An arginine in a loop marks one edge of this site, beside a stretch of helical surface rich in valine and alanine. The target is an anti-sigma factor antagonist from Planctomycetota, possibly a single domain of it, and the binder is a helical miniprotein of 87 residues.

Target sequence: MSSRFDLEGEDLVIESRREGDATVVALRGEVTVFSSPDLRSRLREIVDALPGRIVMDLTETTYVDSSGVATFVEVLKMVRGHEGDLVLAGISDRVRGVFEIARLADVFRMTGSVEEALES

Starting design: GYNVLNALRVYLEFLFDRRGLDSEEFEKRMEKLNEKYGDKGDEVFGNPEVSKEFFKDIDKALKNSSSAEELTDKIIEIIEKKFEEYQ

A model of the two together, with the target as the first chain:
Amino acid sequence: MSSRFDLEGEDLVIESRREGDATVVALRGEVTVFSSPDLRSRLREIVDALPGRIVMDLTETTYVDSSGVATFVEVLKMVRGHEGDLVLAGISDRVRGVFEIARLADVFRMTGSVEEALES
Amino acid sequence: GYNVLNALRVYLEFLFDRRGLDSEEFEKRMEKLNEKYGDKGDEVFGNPEVSKEFFKDIDKALKNSSSAEELTDKIIEIIEKKFEEYQ
């Protein structure tokens, strides 16, 4: 029988690419207490390159827990610290609901697609 | 290193800031919680039901607090109870 280590979670795949002055960061899977450390480390490297915009591609992001929410808040603060912005693209209703109950729905700019996030 | 309580502190400090409330005392008390419970945080807050309840409890604390001291007290109690209930 499984132990206390039988907690839910999937591998999180993190891919980034530059699109002009923006960096697109695609997240496939779940952003949880178990995957957030890797995400945070990768995002810190990206922010250190001082992009004008980070686009978080959440099209394939299936779940975000409280640790994941905290990671997005941290990235927002860091990007604003050098006058860049952060856009969440392709967010599902389930994930958007997490931001709503966390009292952050009006804090993050959200678009329906990565293409829309890049057009401004 | 990383642990979930440090991550949650960042989120919670952001909520204090949005309310115009000073978070210095909250930060000090979170540091003490991290010393006491930090090694167990991933197990507790990795549980999806705990994460969902946490947001609900925080929302209630925000609605029922008007000072930094009141909000701090409530949030610290919420976190302590998660460790008591799920350990």

The structures and binding effects described here are all computed, and none has been measured. At the start, binder helix 1 lays Y11 and F14 against the target, helix 2 reaches target V33, and helix 3 runs from target S66 to the loop arginine, R103. Each variant is made from the current lead and compared with it, and its substitutions carry forward only if it becomes the lead.

## Variant 1: F45L and L62A

Binder F45, in helix 2, grazes target D65 and S66, while L62, in helix 3, rests on target R103. Shrinking both is predicted to impair binding severely. The variant finds no reliable placement on the target, so the cause is unclear, though the lost bulk may have supported the binder's own helices.

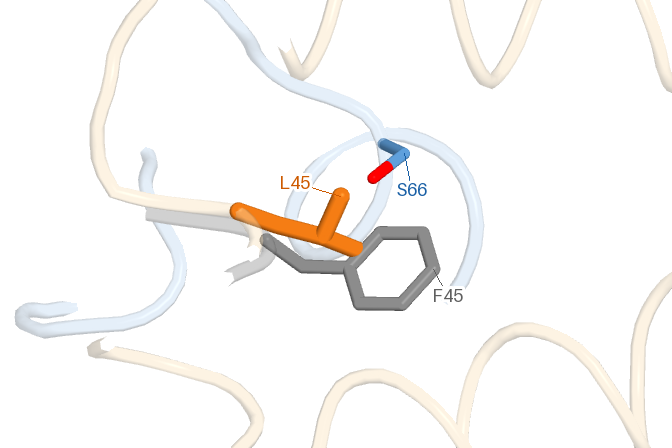
F45L near target S66, with the variant laid onto the earlier pose; the old side chain is gray, the new one orange and target residues blue. In every panel, a dashed line is a polar contact in that particular model; some don't hold up in repeat predictions, and the text doesn't count them.

## Variant 2: Y2R and P48M

Y2, in the binder's opening loop, lies against target P37 and R40 and hydrogen-bonds to S67. P48, in helix 3, only brushes target Y63. The pair is predicted to impair binding greatly. M48 gains packing with Y63, but R2 keeps only P37, and binder S51 loses its bond to the target S66 backbone. An arginine may be a poor neighbour for the positively charged R40.

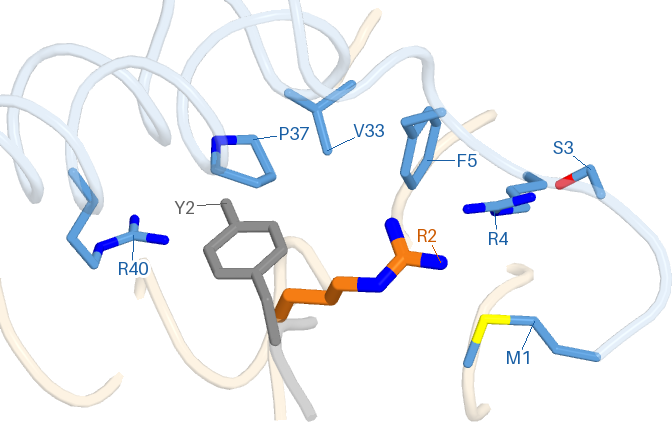
Y2R with target residues including V33, P37 and R40.

## Variant 3: S51N and K56E

Both positions are in helix 3. Binder S51 hydrogen-bonds to the backbone and side chain of target S66, and K56 has no lasting contact. This variant is predicted to improve binding and becomes the current lead. N51 keeps the S66 bonds and also packs against target D65, while E56 just reaches target I101. Binder F55 gains D65 too, and Y2 bonds to target E74. The longer amide plausibly fills the space better, but the charge reversal at 56 could also contribute.

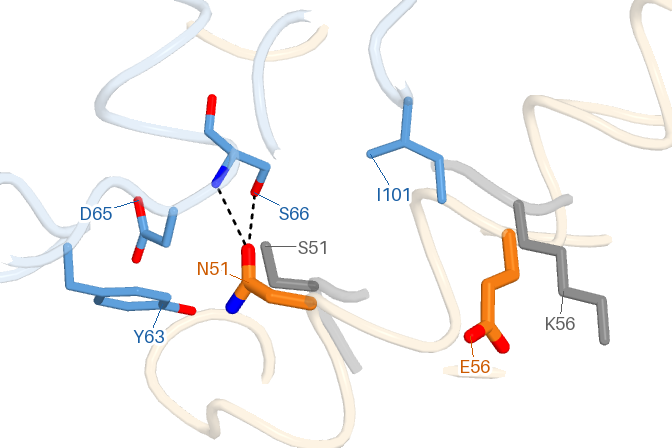
S51N and K56E with target Y63, D65, S66 and I101.

## Variant 4: F55W and D59Y

Binder F55 sits among target D65, S66, V69, V98, I101 and A102. One turn along, D59 holds target R103 through a salt bridge and a backbone hydrogen bond. Putting large aromatics at both is predicted to impair binding sharply. W55 retains all but D65, and Y59 merely leans on R103. Binder N51 loses D65 and L62 loses R103, suggesting that the extra bulk displaces helix 3.

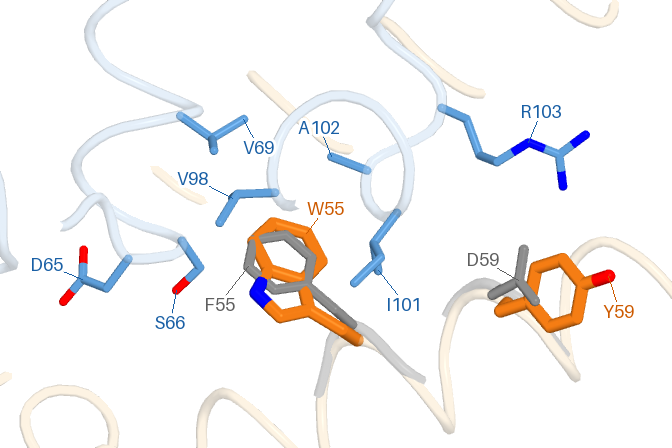
F55W and D59Y with target residues including V69, I101 and R103.

## Variant 5: D42E and F45A

In helix 2, binder D42 packs against target V33, and F45 skims V33, D65 and S66. Together the substitutions are predicted to impair binding badly. Both new residues touch what the old ones did, so contacts do not explain the drop. Removing the ring at 45 may loosen the binder's own packing.

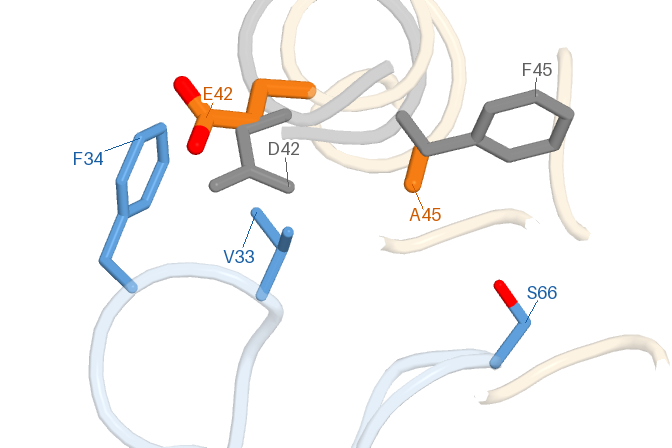
D42E and F45A with target V33, F34 and S66.

## Variant 6: D42F and D59S

Binder D42 presents a carboxylate to the nonpolar target V33, and D59 pairs with target R103. Replacing both acids is predicted to improve binding, and this becomes the current lead, with N51 and E56 retained. F42 spreads over target V33, F34 and P37. S59 gives up the salt bridge but still hydrogen-bonds to R103 through side chain and backbone. Binder Y2 gains packing on target S36 and P37 and loses its E74 bond. Covering a hydrophobic patch with a ring is an appealing explanation, although neither substitution is tested alone.

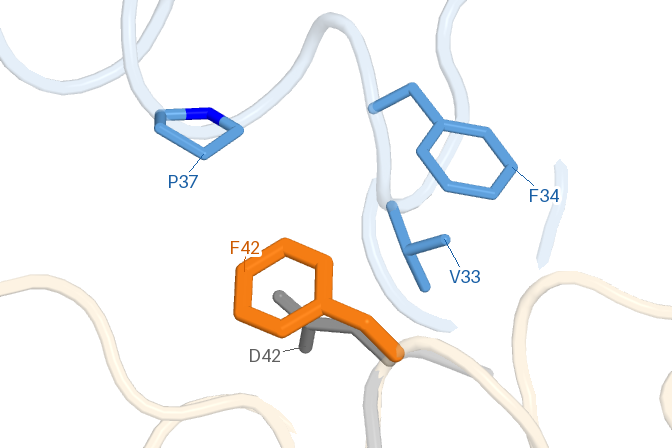
D42F with target V33, F34 and P37.

## Variant 7: D17E and E85N

Neither D17, in binder helix 1, nor E85, in helix 4, touches the target consistently. Predicted binding is essentially unchanged, and the lead stays. The longer E17 forms a salt bridge with target K77, while N85 remains out of contact. An exposed ion pair may gain little over the same charges sitting in water.

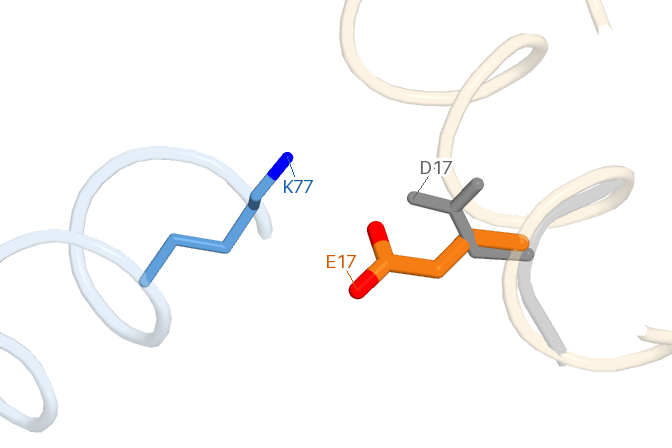
D17E with target K77.

## Variant 8: R9K and E77K

Binder R9, in helix 1, and binder E77, in helix 4, have no steady partners on the target. The substitutions are predicted to leave binding about where it was. Neither lysine makes a lasting contact, which probably explains why even a charge reversal passes unnoticed.

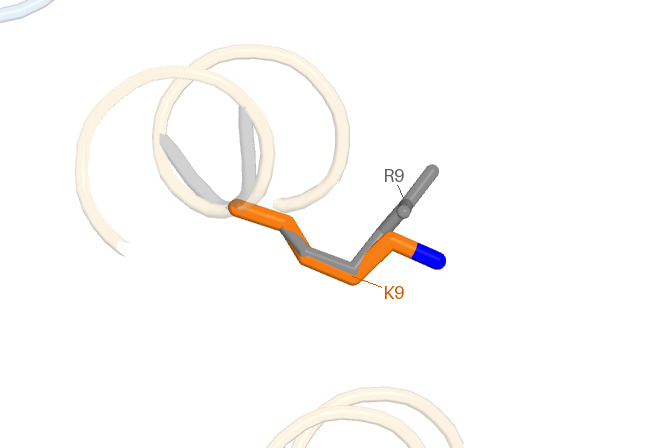
R9K, with no target residue close enough to draw.

## Variant 9: P48L and N51I

Binder P48 lightly touches target Y63, and N51 packs on target D65 while bonding to S66. Making both aliphatic is predicted to impair binding heavily. No dependable bound arrangement emerges. Isoleucine cannot supply the side-chain hydrogen bonding of serine or asparagine, a plausible cause, though the loss of proline may matter too.

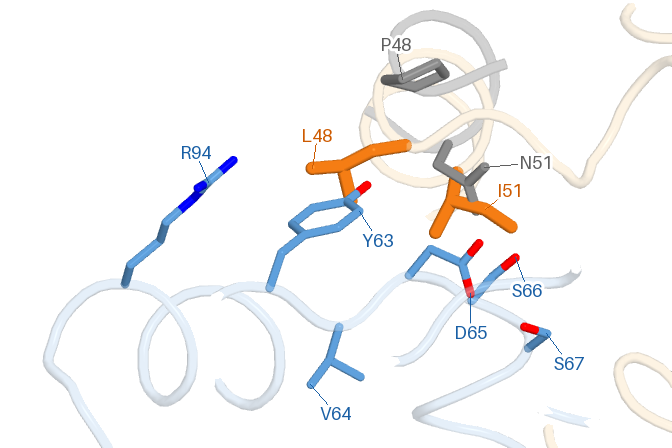
N51I and P48L, with the variant laid onto the earlier pose, near target Y63, D65 and S66.

## Variant 10: Y2R and L15F

Binder Y2 now covers target S36, P37 and R40, and L15, in helix 1, sits at the fringe of target A102, R103 and L104. The variant is predicted to impair binding by a wide margin. F15 packs on R103 and L104, and binder S59 also settles against R103, but R2 has no steady contact at all. Y2R is common to this variant and variant 2, which points toward the missing tyrosine without isolating it.

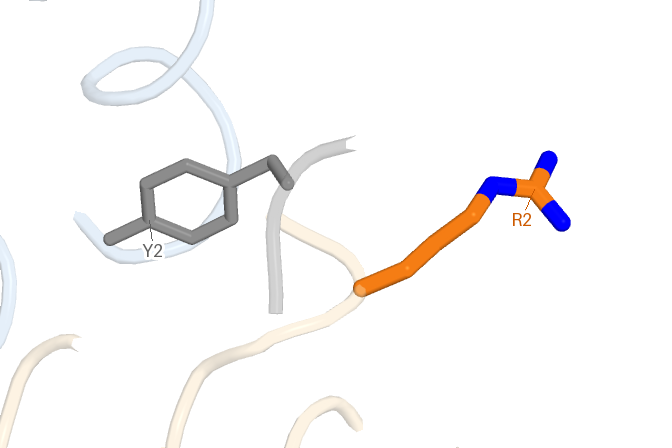
Y2R, with the old binder laid onto the new pose and no target residue close enough to draw.

## Variant 11: F14A and F42W

Binder F14, in helix 1, packs among target V73, K77, L104 and V107, while F42 covers target V33, F34 and P37. A large loss follows: the pair is predicted to impair binding severely. A14 only grazes V73 and L104, and W42 loses P37. Binder Y2, V10 and L15 pick up contacts with target S67, V73 and R103 respectively, evidently without compensating. The hydrophobic space vacated at 14 is a likely cost.

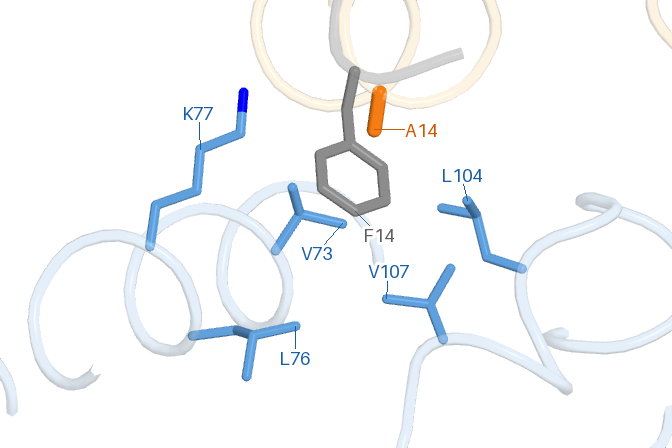
F14A with target V73, L76, K77, L104 and V107.

## Variant 12: F45K and F55M

Binder F45 lies at the margin of target V33, D65 and S66, whereas F55 fills the surface around target V69, V98, I101 and A102. Exchanging both rings is predicted to impair binding drastically. The complex cannot be modelled with confidence. Flexible methionine may fill the site less well, and lysine may disrupt packing around 45.

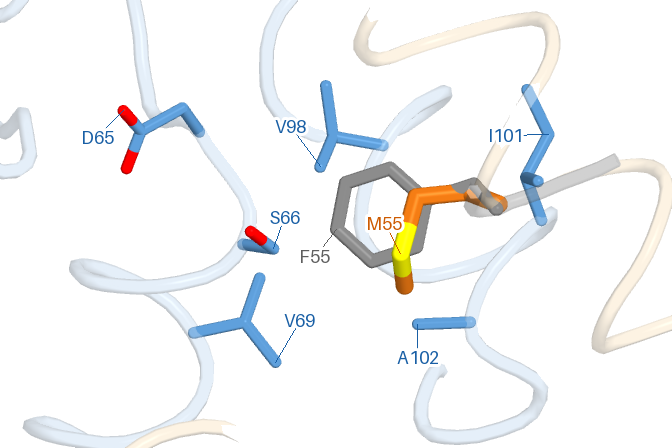
F55M with target residues including V69, V98, I101 and A102.

## Variant 13: F42Y and P48F

Binder F42 rests on target V33, F34 and P37, and P48 is in faint contact with target Y63. These substitutions are predicted to impair binding. F48 packs against Y63, while Y42 keeps V33 but trades F34 and P37 for target F5. The added hydroxyl may steer the ring off its nonpolar patch.

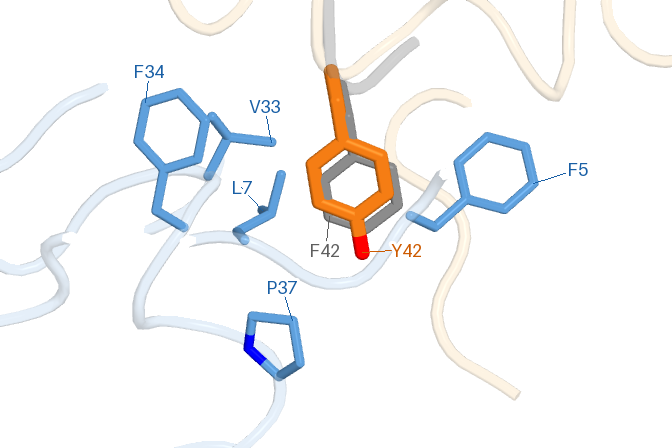
F42Y with target F5, L7, V33, F34 and P37.

## Variant 14: A7K and S59A

Binder A7, in helix 1, just meets target A70, and S59 hydrogen-bonds to target R103. The combination is predicted to impair binding. K7 forms a salt bridge with target E74 but presses against the like charge of R40, which binder Y2 no longer covers. A59 loses the bonds to R103. Either change could account for the decline.

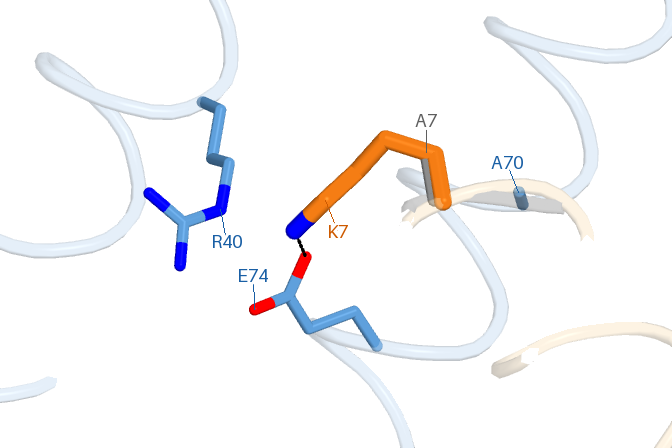
A7K with target R40, A70 and E74.

## Variant 15: G46S and P48R

Binder G46, in helix 2, lies close to target V33 and F34, and P48 brushes target Y63. No appreciable change in binding is predicted, so neither substitution is kept. S46 packs on F34. R48 packs on Y63 and pairs with target E30, but also approaches the positive R94, so attraction and repulsion may cancel. Proline is evidently not essential at 48.

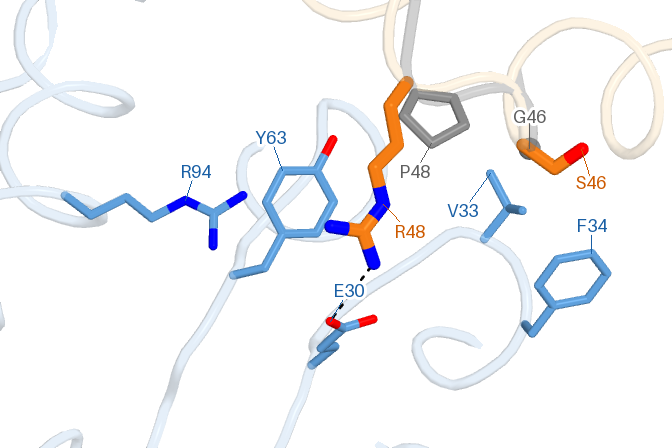
P48R and G46S with target E30, V33, F34, Y63 and R94.

## Variant 16: F45W and N51V

Binder F45 makes only glancing contact with target V33, D65 and S66, while N51 hydrogen-bonds to S66. This pairing is predicted to impair binding strongly. W45 touches as lightly as before. V51 packs on D65 and S66 without any hydrogen bond, and binder Y2 loses target S36. As in variant 9, a nonpolar residue at 51 seems ill suited to these polar partners.

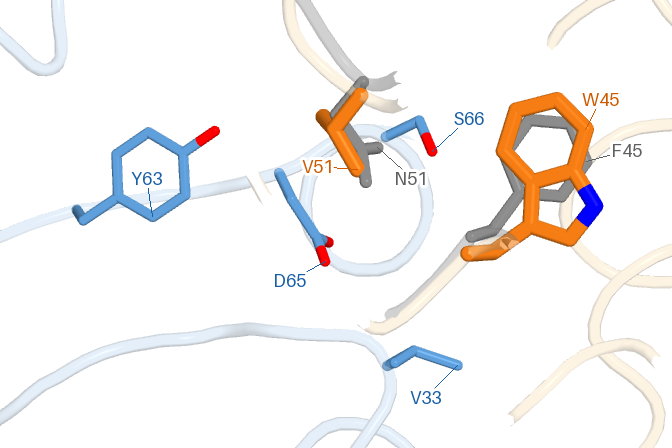
N51V and F45W with target V33, Y63, D65 and S66.

## Variant 17: R18I and F45W

Binder R18, in helix 1, bonds to the backbone of target R103, forms a salt bridge with D106 and packs on V107. F45 again skims target V33, D65 and S66. Binding is predicted to hold about level, and the lead is unchanged. I18 only grazes R103, L104 and V107, so the arginine's polar contacts appear dispensable. W45 keeps its light contacts, and its tolerance here implicates N51V in variant 16.

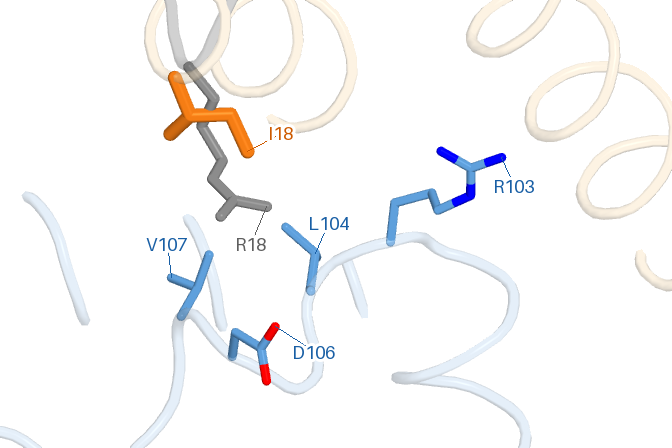
R18I with target R103, L104, D106 and V107.

## Variant 18: Y2L and F42W

Binder Y2 spans target S36, P37 and R40, and F42 shares P37 while covering target V33 and F34. Changing both is predicted to impair binding greatly. L2 retains only R40, and W42 only V33 and F34. Neither now packs on P37, which may explain the loss.

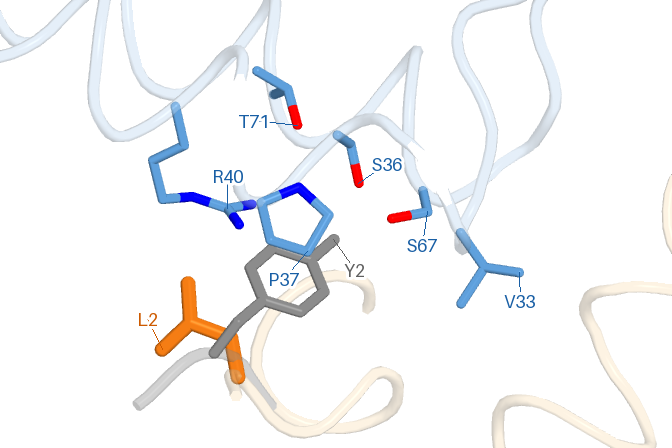
Y2L with target residues including S36, P37 and R40.

## What the predictions favor

The best design overall is variant 6, which carries D42F, S51N, K56E and D59S and is predicted to bind far better than the start, with a confidently modelled interface.

Final design: GYNVLNALRVYLEFLFDRRGLDSEEFEKRMEKLNEKYGDKGFEVFGNPEVNKEFFEDISKALKNSSSAEELTDKIIEIIEKKFEEYQ

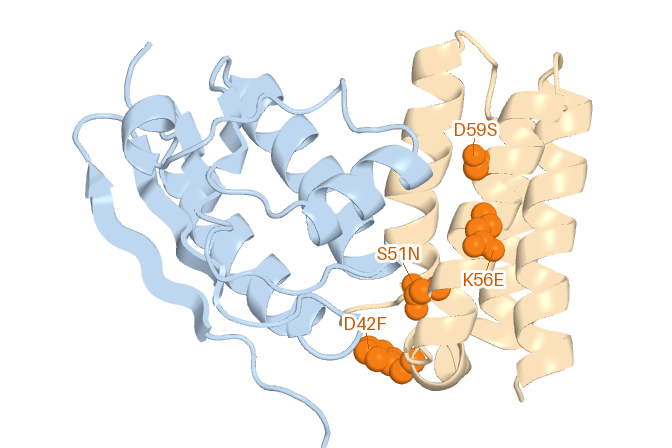
The final complex, with the target pale blue, the binder pale orange and side chains that differ from the start as orange spheres.

The predictions favor aromatic cover for the target's nonpolar surfaces. Binder F55 fills the area around target V69, V98, I101 and A102, F14 sits among V73, L104 and V107, and F42 and Y2 share the patch around V33, F34 and P37. Binder Y11, never varied, packs between target V69 and L104 and bonds to the A102 backbone. Fit seems to matter more than size, since every variant replacing Y2, F14, F42 or F55 fares worse, even with larger rings, though always alongside a second substitution.

Polar side chains are favored at two helix 3 positions: asparagine at 51 for target D65 and S66, and a small hydrogen-bonding residue such as serine at 59 for target R103. Binder position 45 seems to need an aromatic ring despite its slight contact. Salt bridges at the rim, from binder 17, 18 or 48, show little net value. The predictions argue against aliphatic residues at 51, loss of the ring at 45, and positive charges at binder 2 or 7, close to target R40.